# Antibody Fv design against a GreA/GreB C-terminal domain protein

The target was the transcription elongation factor GreA/GreB C-terminal domain-containing protein from an Acidimicrobiaceae bacterium.

Target sequence: MEGRILHLSSVLENCEIVEHASSDSVTPGVVVEIRFEGDQETEKYLFGSIEERRDGLEIISPGSPMGQALGGGTVGDVVDYEAGAGRLSVEIVSIEA

Starting Fv, with each chain numbered sequentially: VH: EVQLQQSGAELVKPGASVKLSCTASGFTSGPKIYHWVKQRPEQGLEWIGRIFAHNGDTKYDPKFQGKATITADTSSNSAYLQLSSLTSEDTAVYYCSRLGPPAVPSYWGQGTLVTVSA VL: DIQMTQSPSSLSASLGGKVTITCKASQDINKNLAWYQHKPGKGPRLLIHYTDILRPGIPSRFSGSGSGRDYSFSISNLEPEDIATYYCLQNYSGFTFGGGTKLEIK

Structure prediction before any mutation:
Amino acid sequence: MEGRILHLSSVLENCEIVEHASSDSVTPGVVVEIRFEGDQETEKYLFGSIEERRDGLEIISPGSPMGQALGGGTVGDVVDYEAGAGRLSVEIVSIEA
Amino acid sequence: EVQLQQSGAELVKPGASVKLSCTASGFTSGPKIYHWVKQRPEQGLEWIGRIFAHNGDTKYDPKFQGKATITADTSSNSAYLQLSSLTSEDTAVYYCSRLGPPAVPSYWGQGTLVTVSA
Amino acid sequence: DIQMTQSPSSLSASLGGKVTITCKASQDINKNLAWYQHKPGKGPRLLIHYTDILRPGIPSRFSGSGSGRDYSFSISNLEPEDIATYYCLQNYSGFTFGGGTKLEIK
């Protein structure tokens, strides 16, 4: 009986972990939805590494200028970063695991 | 599905001006930041400049200041490159590109050949 | 004013082989470097951004590495469709292409 209880508890923790993979902040592995300044529509990107790629999404590396600006951000944040095109500004619209 | 369609080849005389167009279709989202790139015969790629279509803000490589003028029209999803005071050095293929999520030119048109000949 | 020095300007390699192309920046560009494939009659094709991130749909036989001023691009298991000219592009400040590398396969 103890083994079944432990197994069930592990399953429940795994379910909770999967549900808590939905994040309040931008961390590696999440899908972040952003809106560029001047745009009405949004785009989704994987925040992380190539090994985490899913659904054919483009990847934003946490180490890139855009990734550093997005990292740790929350829905509603507007962040700026500098790149070859100059200063770019994006709004975080949603975050999902 | 996304496409940048560039205007047709141009044969123009020295001293004239020419205006090239680039029309985006199939894009449902993403920044409307257009780039122009030059390639002379048997030469490499040279970045000319870019425009933020939503506010008209432009930036040029110093080499093209005074030569190139980039404009955009959001109502037609189009960007334009005007080249002035044409010389033989302006004979090239000109590419339109649109910035993508990686913050580099990510989507490209087919190129437009401009030939400057007397 | 960032300059990009790309080497070699041309190279020839066998099918199934591996090639490596390098780009050196005139200053630290903090991994802000992309690689493009360009075939005659077509627009350039973005392969890799931020040094080593492959675009969706780009085969894993393409790879990039580097930091600071020094960057490399490699193609393994060369195929006939890899015949092209390859360019690096820095996007740290403005945009600067390397001079290009024309790849031929024998």
């Amino acid at each position: 009986m103890e083994g079944r209880i432990l197994h069930l508890s592990s399953v429940l923790e795994n379910c909770e972990i999967v549900e808590h993979a939905s994040s309040d902040s931008v961390t590696p592995g999440v899908v972040v939805e952003i809106r560029f300044e001047g745009d009405q529509e949004t785009e989704k990107y994987l925040f992380g590494s190539i090994e985490e790629r899913r659904d054919g999404l483009e990847i934003i590396s946490p180490g890139s200028p855009m990734g550093q600006a997005l990292g740790g951000g929350t829905v509603g944040d507007v962040v700026d970063y500098e790149a070859g095109a100059g200063r770019l500004s994006v709004e975080i619209v949603s975050i999902e695991a | 599905e996304v496409q940048l369609q560039q205007s047709g080849a141009e044969l123009v005389k020295p001293g004239a001006s020419v205006k090239l167009s680039c029309t985006a279709s199939g894009f449902t989202s993403g920044p409307k930041i257009y780039h122009w790139v030059k390639q002379r015969p048997e030469q490499g790629l040279e970045w000319i400049g870019r425009i933020f279509a939503h506010n008209g803000d432009t930036k040029y490589d110093p080499k093209f200041q005074g030569k190139a003028t980039i404009t955009a029209d959001t109502s037609s999803n189009s960007a334009y490159l005007q080249l002035s005071s044409l010389t033989s050095e302006d004979t090239a293929v000109y590419y339109c590109s649109r910035l993508g999520p990686p913050a580099v030119p990510s989507y490209w048109g087919q190129g437009t050949l401009v030939t400057v000949s007397a | 004013d960032i300059q990009m020095t790309q080497s070699p300007s041309s190279l020839s390699a066998s099918l199934g082989g591996k090639v490596t192309i390098t780009c050196k920046a005139s200053q630290d560009i903090n991994k802000n470097l992309a690689w493009y494939q360009h075939k005659p009659g077509k627009g350039p094709r973005l392969l890799i951004h931020y040094t080593d991130i492959l675009r969706p749909g780009i085969p894993s036989r393409f790879s990039g590495s580097g930091s600071g001023r020094d960057y490399s691009f490699s193609i393994s298991n060369l195929e006939p469709e890899d015949i092209a000219t390859y360019y690096c592009l820095q996007n740290y400040s403005g945009f600067t292409f390397g001079g290009g590398t024309k790849l031929e396969i024998k």

All structures and binding outcomes here were computer predictions, not measurements.

## The light-chain CDR2 and heavy-chain CDR3

The first variant changed L:isoleucine 53 to asparagine and L:arginine 55 to tyrosine, and was predicted to bind far more weakly than the starting reference. (H: and L: mark the binder's heavy and light chains; unprefixed residues are the target's.) L:Asn53 traded packing against Ile59 for a hydrogen bond to Ser61, while L:Tyr55 gave up a salt bridge with Glu58. Either loss could have mattered.

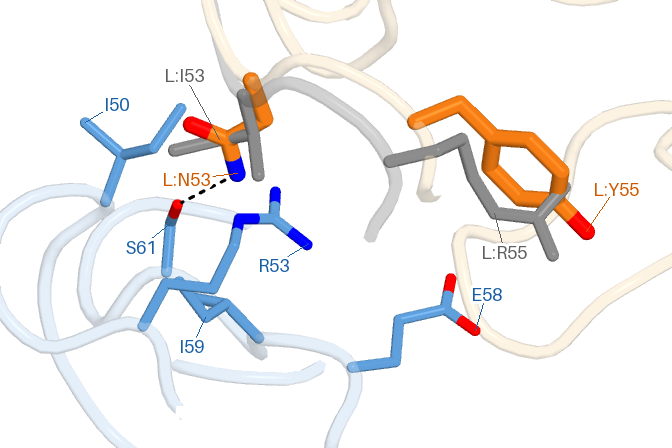
L:Ile53 to Asn and L:Arg55 to Tyr near Glu58, Ile59 and Ser61, with old side chains gray, new ones orange and target residues blue. Dashes in these pictures mark polar contacts in a single prediction; the description keeps to bonds found in a majority of the models.

Changing H:proline 101 to alanine and H:proline 102 to valine seemed to help binding in the model, and this variant became the reference. H:Pro101 had rested on Tyr45 and Glu58. H:Ala101 reached Phe36, Tyr45 and Met66 and made a backbone hydrogen bond to Tyr81, while H:Val102 settled against Glu58. Removing the rigid rings may have let the loop fit this hydrophobic patch better.

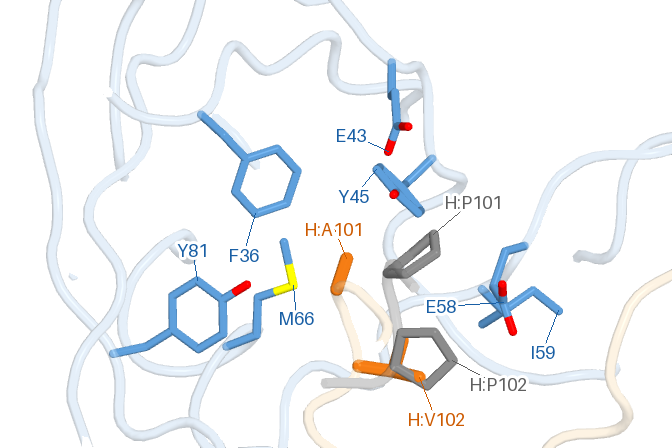
H:Pro101 to Ala and H:Pro102 to Val near Phe36, Tyr45, Glu58, Met66 and Tyr81.

Predicted affinity fell sharply after changing L:tyrosine 50 to glutamate. The tyrosine had lain across Ser61, Gly63 and Ser64, hydrogen bonding to the Gly63 backbone. Glutamate kept only the Ser64 contact, probably because it lacked a broad, flat surface.

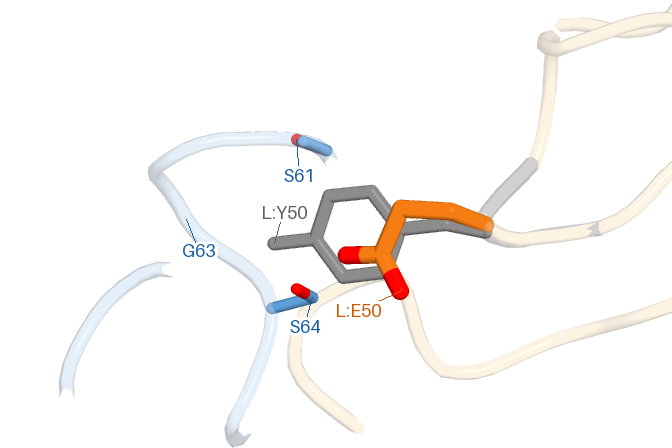
L:Tyr50 to Glu beside Ser61, Gly63 and Ser64.

Changing H:alanine 103 to aspartate and L:arginine 55 to glutamate was predicted to strengthen binding, and both were carried forward. H:Asp103 kept the packing on Ala83 and added a hydrogen bond to the Gly84 backbone. L:Arg55 had by then drifted to the edge of Glu58, so it had little to lose. L:Glu55 put like charges together, normally a cost, but L:His49 gained a hydrogen bond to the Ile59 backbone. Neither substitution could be credited alone.

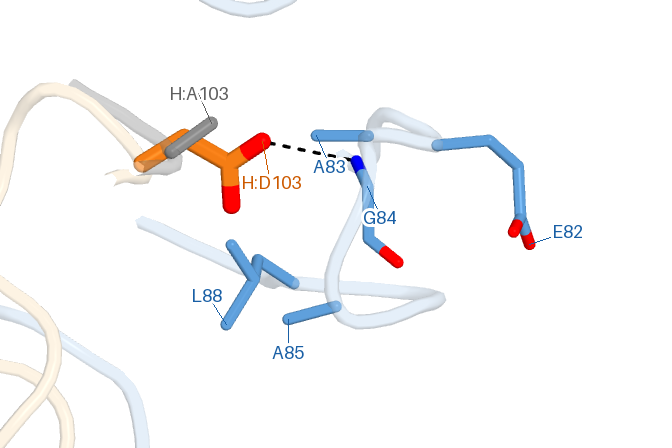
H:Ala103 to Asp beside Ala83, Gly84 and Ala85.

## The CDR3 loops and their neighbours

Changing L:glutamine's neighbourhood in CDR3, with L:tyrosine 92 to glutamine, seemed to hurt modelled binding. Both side chains only grazed Ala83 and Gly84, so direct contacts did not explain the drop.

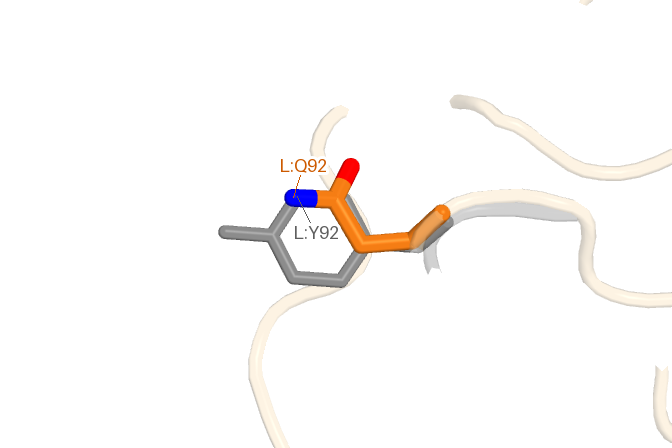
L:Tyr92 to Gln, with no target residue close enough to be drawn.

Computed affinity decreased greatly on changing H:glycine 30 to tyrosine and H:arginine 50 to methionine. H:Tyr30 reached Tyr45 and Glu58 but lost the glycine's backbone hydrogen bond to Asp39. H:Met50 touched Ala85 but could not reproduce the arginine's hydrogen bond to its backbone, and H:Asp103 switched from Gly84 to Tyr81. The added packing apparently did not make up for the disturbed polar contacts.

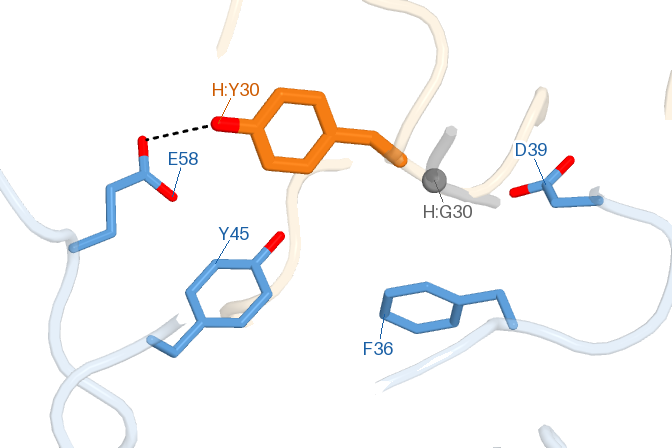
H:Gly30 to Tyr near Phe36, Asp39, Tyr45 and Glu58.

Changing L:asparagine 91 to tryptophan was predicted to weaken binding severely. The backbone hydrogen bond with Gly84 survived and the indole reached Pro65, but H:Val102 left Glu58 and H:Ser29 lost its hydrogen bond to Glu43. My guess is that the bulky ring shifted the whole binder.

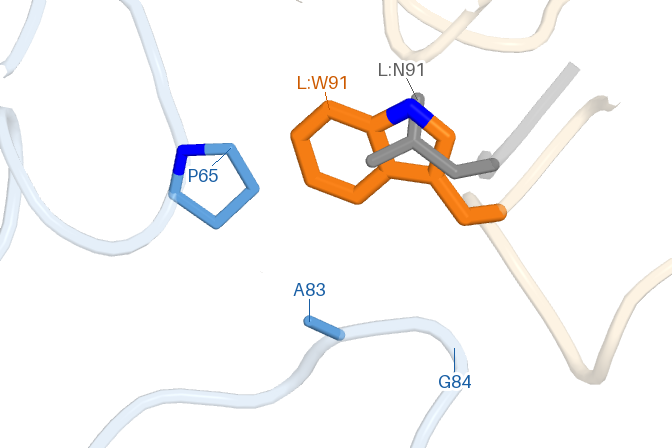
L:Asn91 to Trp near Pro65, Ala83 and Gly84.

## The rim of the interface

Changing L:aspartate 52 to valine appeared to hurt binding in the model. The aspartate had only brushed Ile50, and valine made no lasting contact. That left the result unexplained, though a branched hydrophobic residue may have suited the loop poorly.

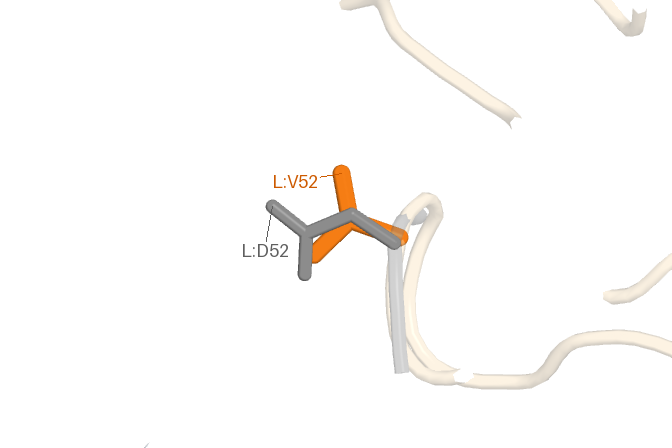
L:Asp52 to Val, with no target residue near enough to show.

Predicted affinity was maintained after changing H:serine 29 to leucine and L:aspartate 52 to asparagine, so the reference stayed. H:Leu29 packed against Glu43 where serine had hydrogen bonded, and H:Lys32 gained a salt bridge with Glu41, perhaps compensating. L:Asn52 made no steady contact, suggesting that this position did not require a charge.

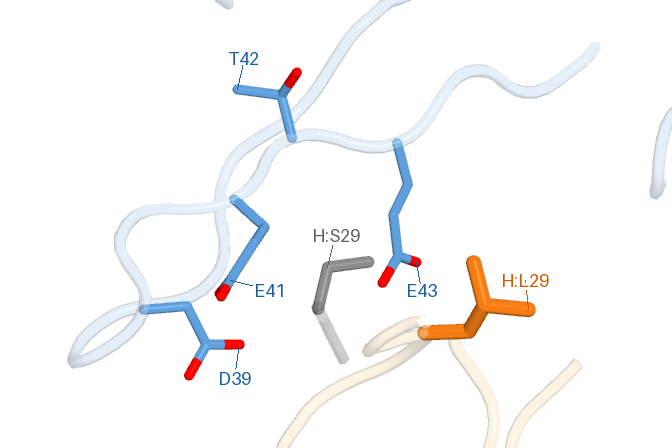
H:Ser29 to Leu beside Asp39, Glu41 and Glu43.

## Around Gly63 and Gly84

Changing H:aspartate 103 to glutamate was expected to weaken binding greatly. The longer side chain reached Pro65 and Met66, hydrogen bonding to the backbone of Met66 instead of Gly84. Since the charge was identical, length was the likely problem: one extra methylene put the carboxylate somewhere less suitable.

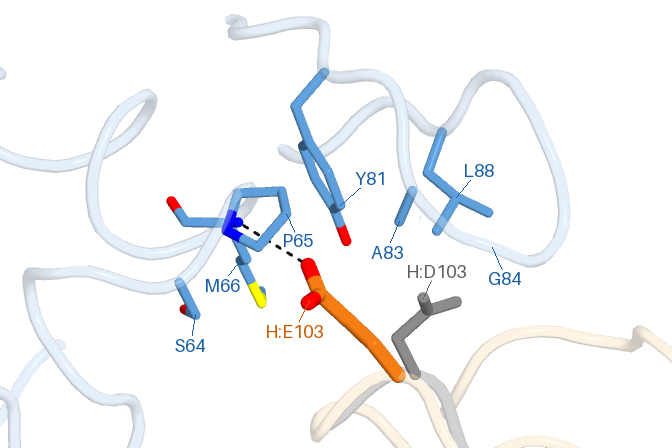
H:Asp103 to Glu among Pro65, Met66, Ala83 and Gly84.

Changing H:proline 31 to leucine and L:tyrosine 50 to arginine seemed very harmful to modelled binding. H:Leu31 still touched Phe36. L:Arg50 kept the Gly63 hydrogen bond and some packing, but lost Ser61, as glutamate had. That pointed to a need for the ring, although the leucine could have shared the blame.

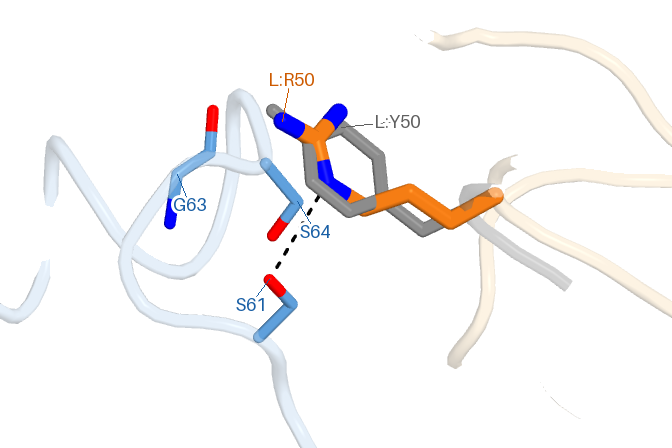
L:Tyr50 to Arg beside Ser61, Gly63 and Ser64.

Computed affinity dropped steeply after changing H:phenylalanine 52 to isoleucine and L:glycine 94 to arginine. H:Ile52 lost the ring's contact with Ala85. L:Arg94 lost the glycine's backbone hydrogen bond with Gly84, and H:Asp103 lost its bond there too. The grip on this target loop probably loosened from several sides at once.

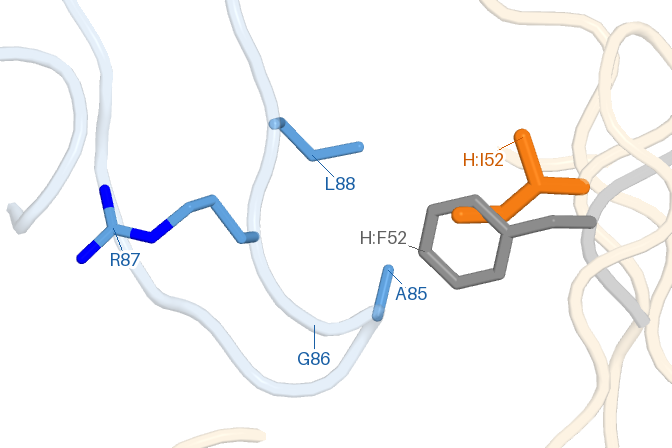
H:Phe52 to Ile near Ala85, Gly86 and Leu88.

## The CDR1 and CDR2 loops and the tip of heavy-chain CDR3

Changing L:asparagine 32 to glycine was predicted to leave binding about the same, and was not kept. The asparagine had only skimmed Pro65, so removing its side chain sacrificed little. H:Asp103 also lost its Gly84 hydrogen bond, suggesting that this bond alone was not decisive.

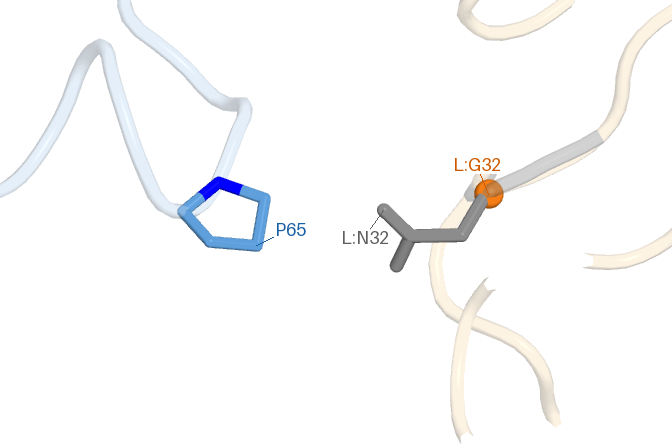
L:Asn32 to Gly near Pro65.

Changing H:valine 102 to proline seemed to help predicted binding and gave a new reference. Valine had leaned on Glu58, whereas the restored proline packed against Tyr45 and Ile60, more natural partners for a nonpolar ring. H:Lys32 also formed a salt bridge with Glu41. In hindsight, H:Ala101 had probably been the useful half of the earlier pair, though the background had since changed.

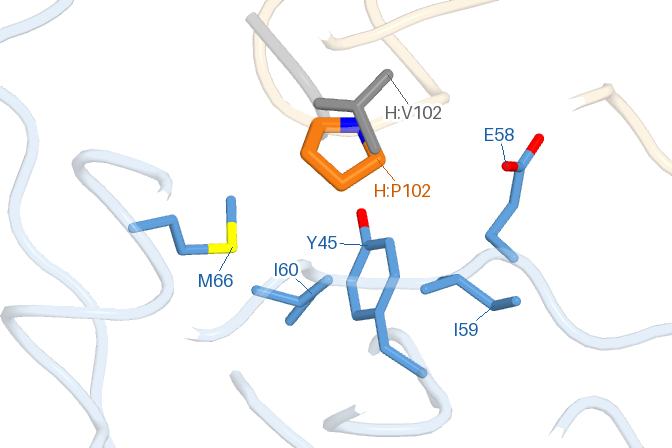
H:Val102 to Pro near Tyr45, Glu58 and Ile60.

Modelled affinity held steady after changing H:histidine 54 to tyrosine and L:asparagine 32 to leucine, and neither was adopted. H:Tyr54 covered Glu37 and Gly38 as histidine had, and still hydrogen bonded to Glu37. L:Leu32 kept the asparagine's contact with Pro65. Both replacements appeared to do the same jobs as the originals.

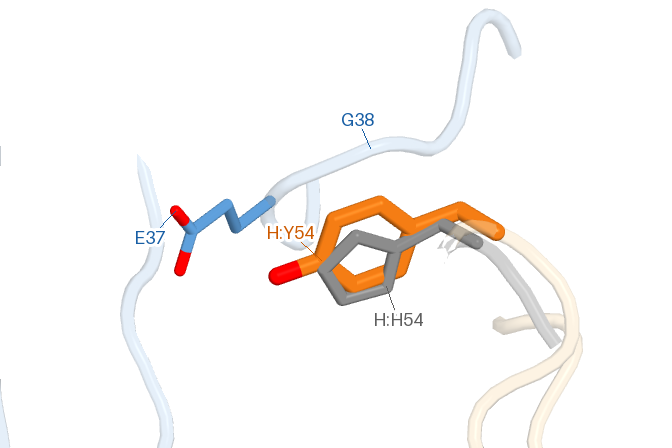
H:His54 to Tyr beside Glu37 and Gly38.

Changing L:glutamate 55 to asparagine and L:glycine 94 to asparagine was predicted to weaken binding. L:Asn55 removed the like-charge pairing with Glu58, and L:Asn94 kept the backbone bond with Gly84. However, the hydrogen bonds from L:His49 to Ile59 and from H:Gly100 to Tyr45 disappeared. Relieving an apparent repulsion may have been outweighed by changes around it.

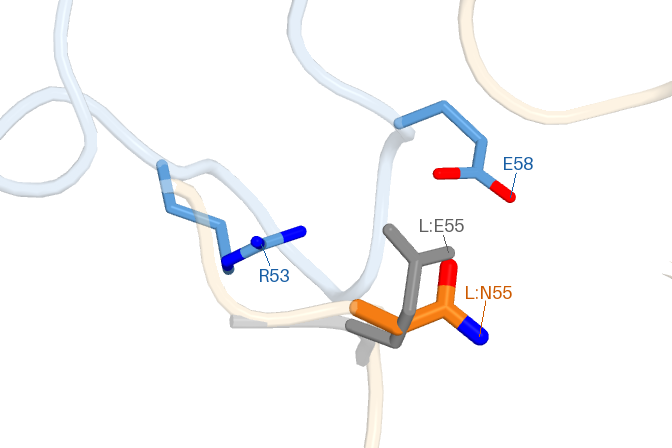
L:Glu55 to Asn near Arg53 and Glu58.

Changing H:lysine 32 to arginine seemed not to matter for predicted binding, so lysine stayed. Arginine retained the backbone hydrogen bond to Asp39 and the salt bridge with Glu41, and added another with Asp39. Water competes for exposed charges, which may explain why the extra pairing brought nothing.

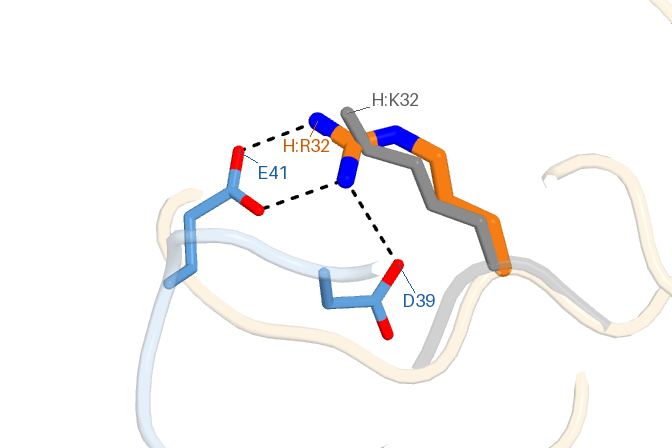
H:Lys32 to Arg beside Asp39 and Glu41.

## What the target wanted from a binder

The best design was the variant that restored H:Pro102. It differed from the start by H:Ala101, H:Asp103 and L:Glu55, and was predicted to bind far better, with a confidently modelled interface.

Final sequence: VH: EVQLQQSGAELVKPGASVKLSCTASGFTSGPKIYHWVKQRPEQGLEWIGRIFAHNGDTKYDPKFQGKATITADTSSNSAYLQLSSLTSEDTAVYYCSRLGAPDVPSYWGQGTLVTVSA VL: DIQMTQSPSSLSASLGGKVTITCKASQDINKNLAWYQHKPGKGPRLLIHYTDILEPGIPSRFSGSGSGRDYSFSISNLEPEDIATYYCLQNYSGFTFGGGTKLEIK

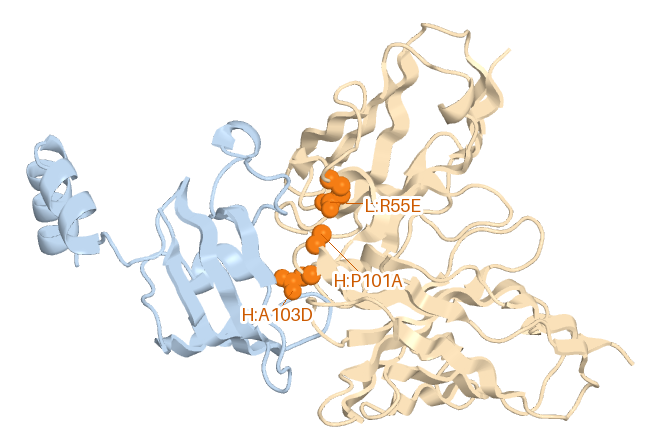
The final complex, with the target pale blue, the binder pale orange and side chains that differ from the start as orange spheres.

The predictions favored a compact heavy-chain CDR3: a small H:Ala101, H:Pro102 against Tyr45 and Ile60, and a short H:Asp103 that ended up beside Tyr81 and Ala83. They also favored aromatic L:Tyr50 across Ser61, Gly63 and Ser64. With less certainty, because the substitutions were paired, they supported keeping H:Gly30, L:Ile53 and L:Glu55, along with H:Arg50, H:Phe52 and L:Gly94 around Gly84 and Ala85.

The rim was more forgiving, accepting either lysine or arginine at H:32 facing the acidic loop, and alternatives at H:29, H:54 and L:32. The changes to avoid were a longer acid at H:103, a charged replacement at L:50, a bulky ring at L:91, valine at L:52 and glutamine at L:92. Overall, the models favored side chains that preserved the fit against the target's backbone over larger ones that merely touched more of its surface.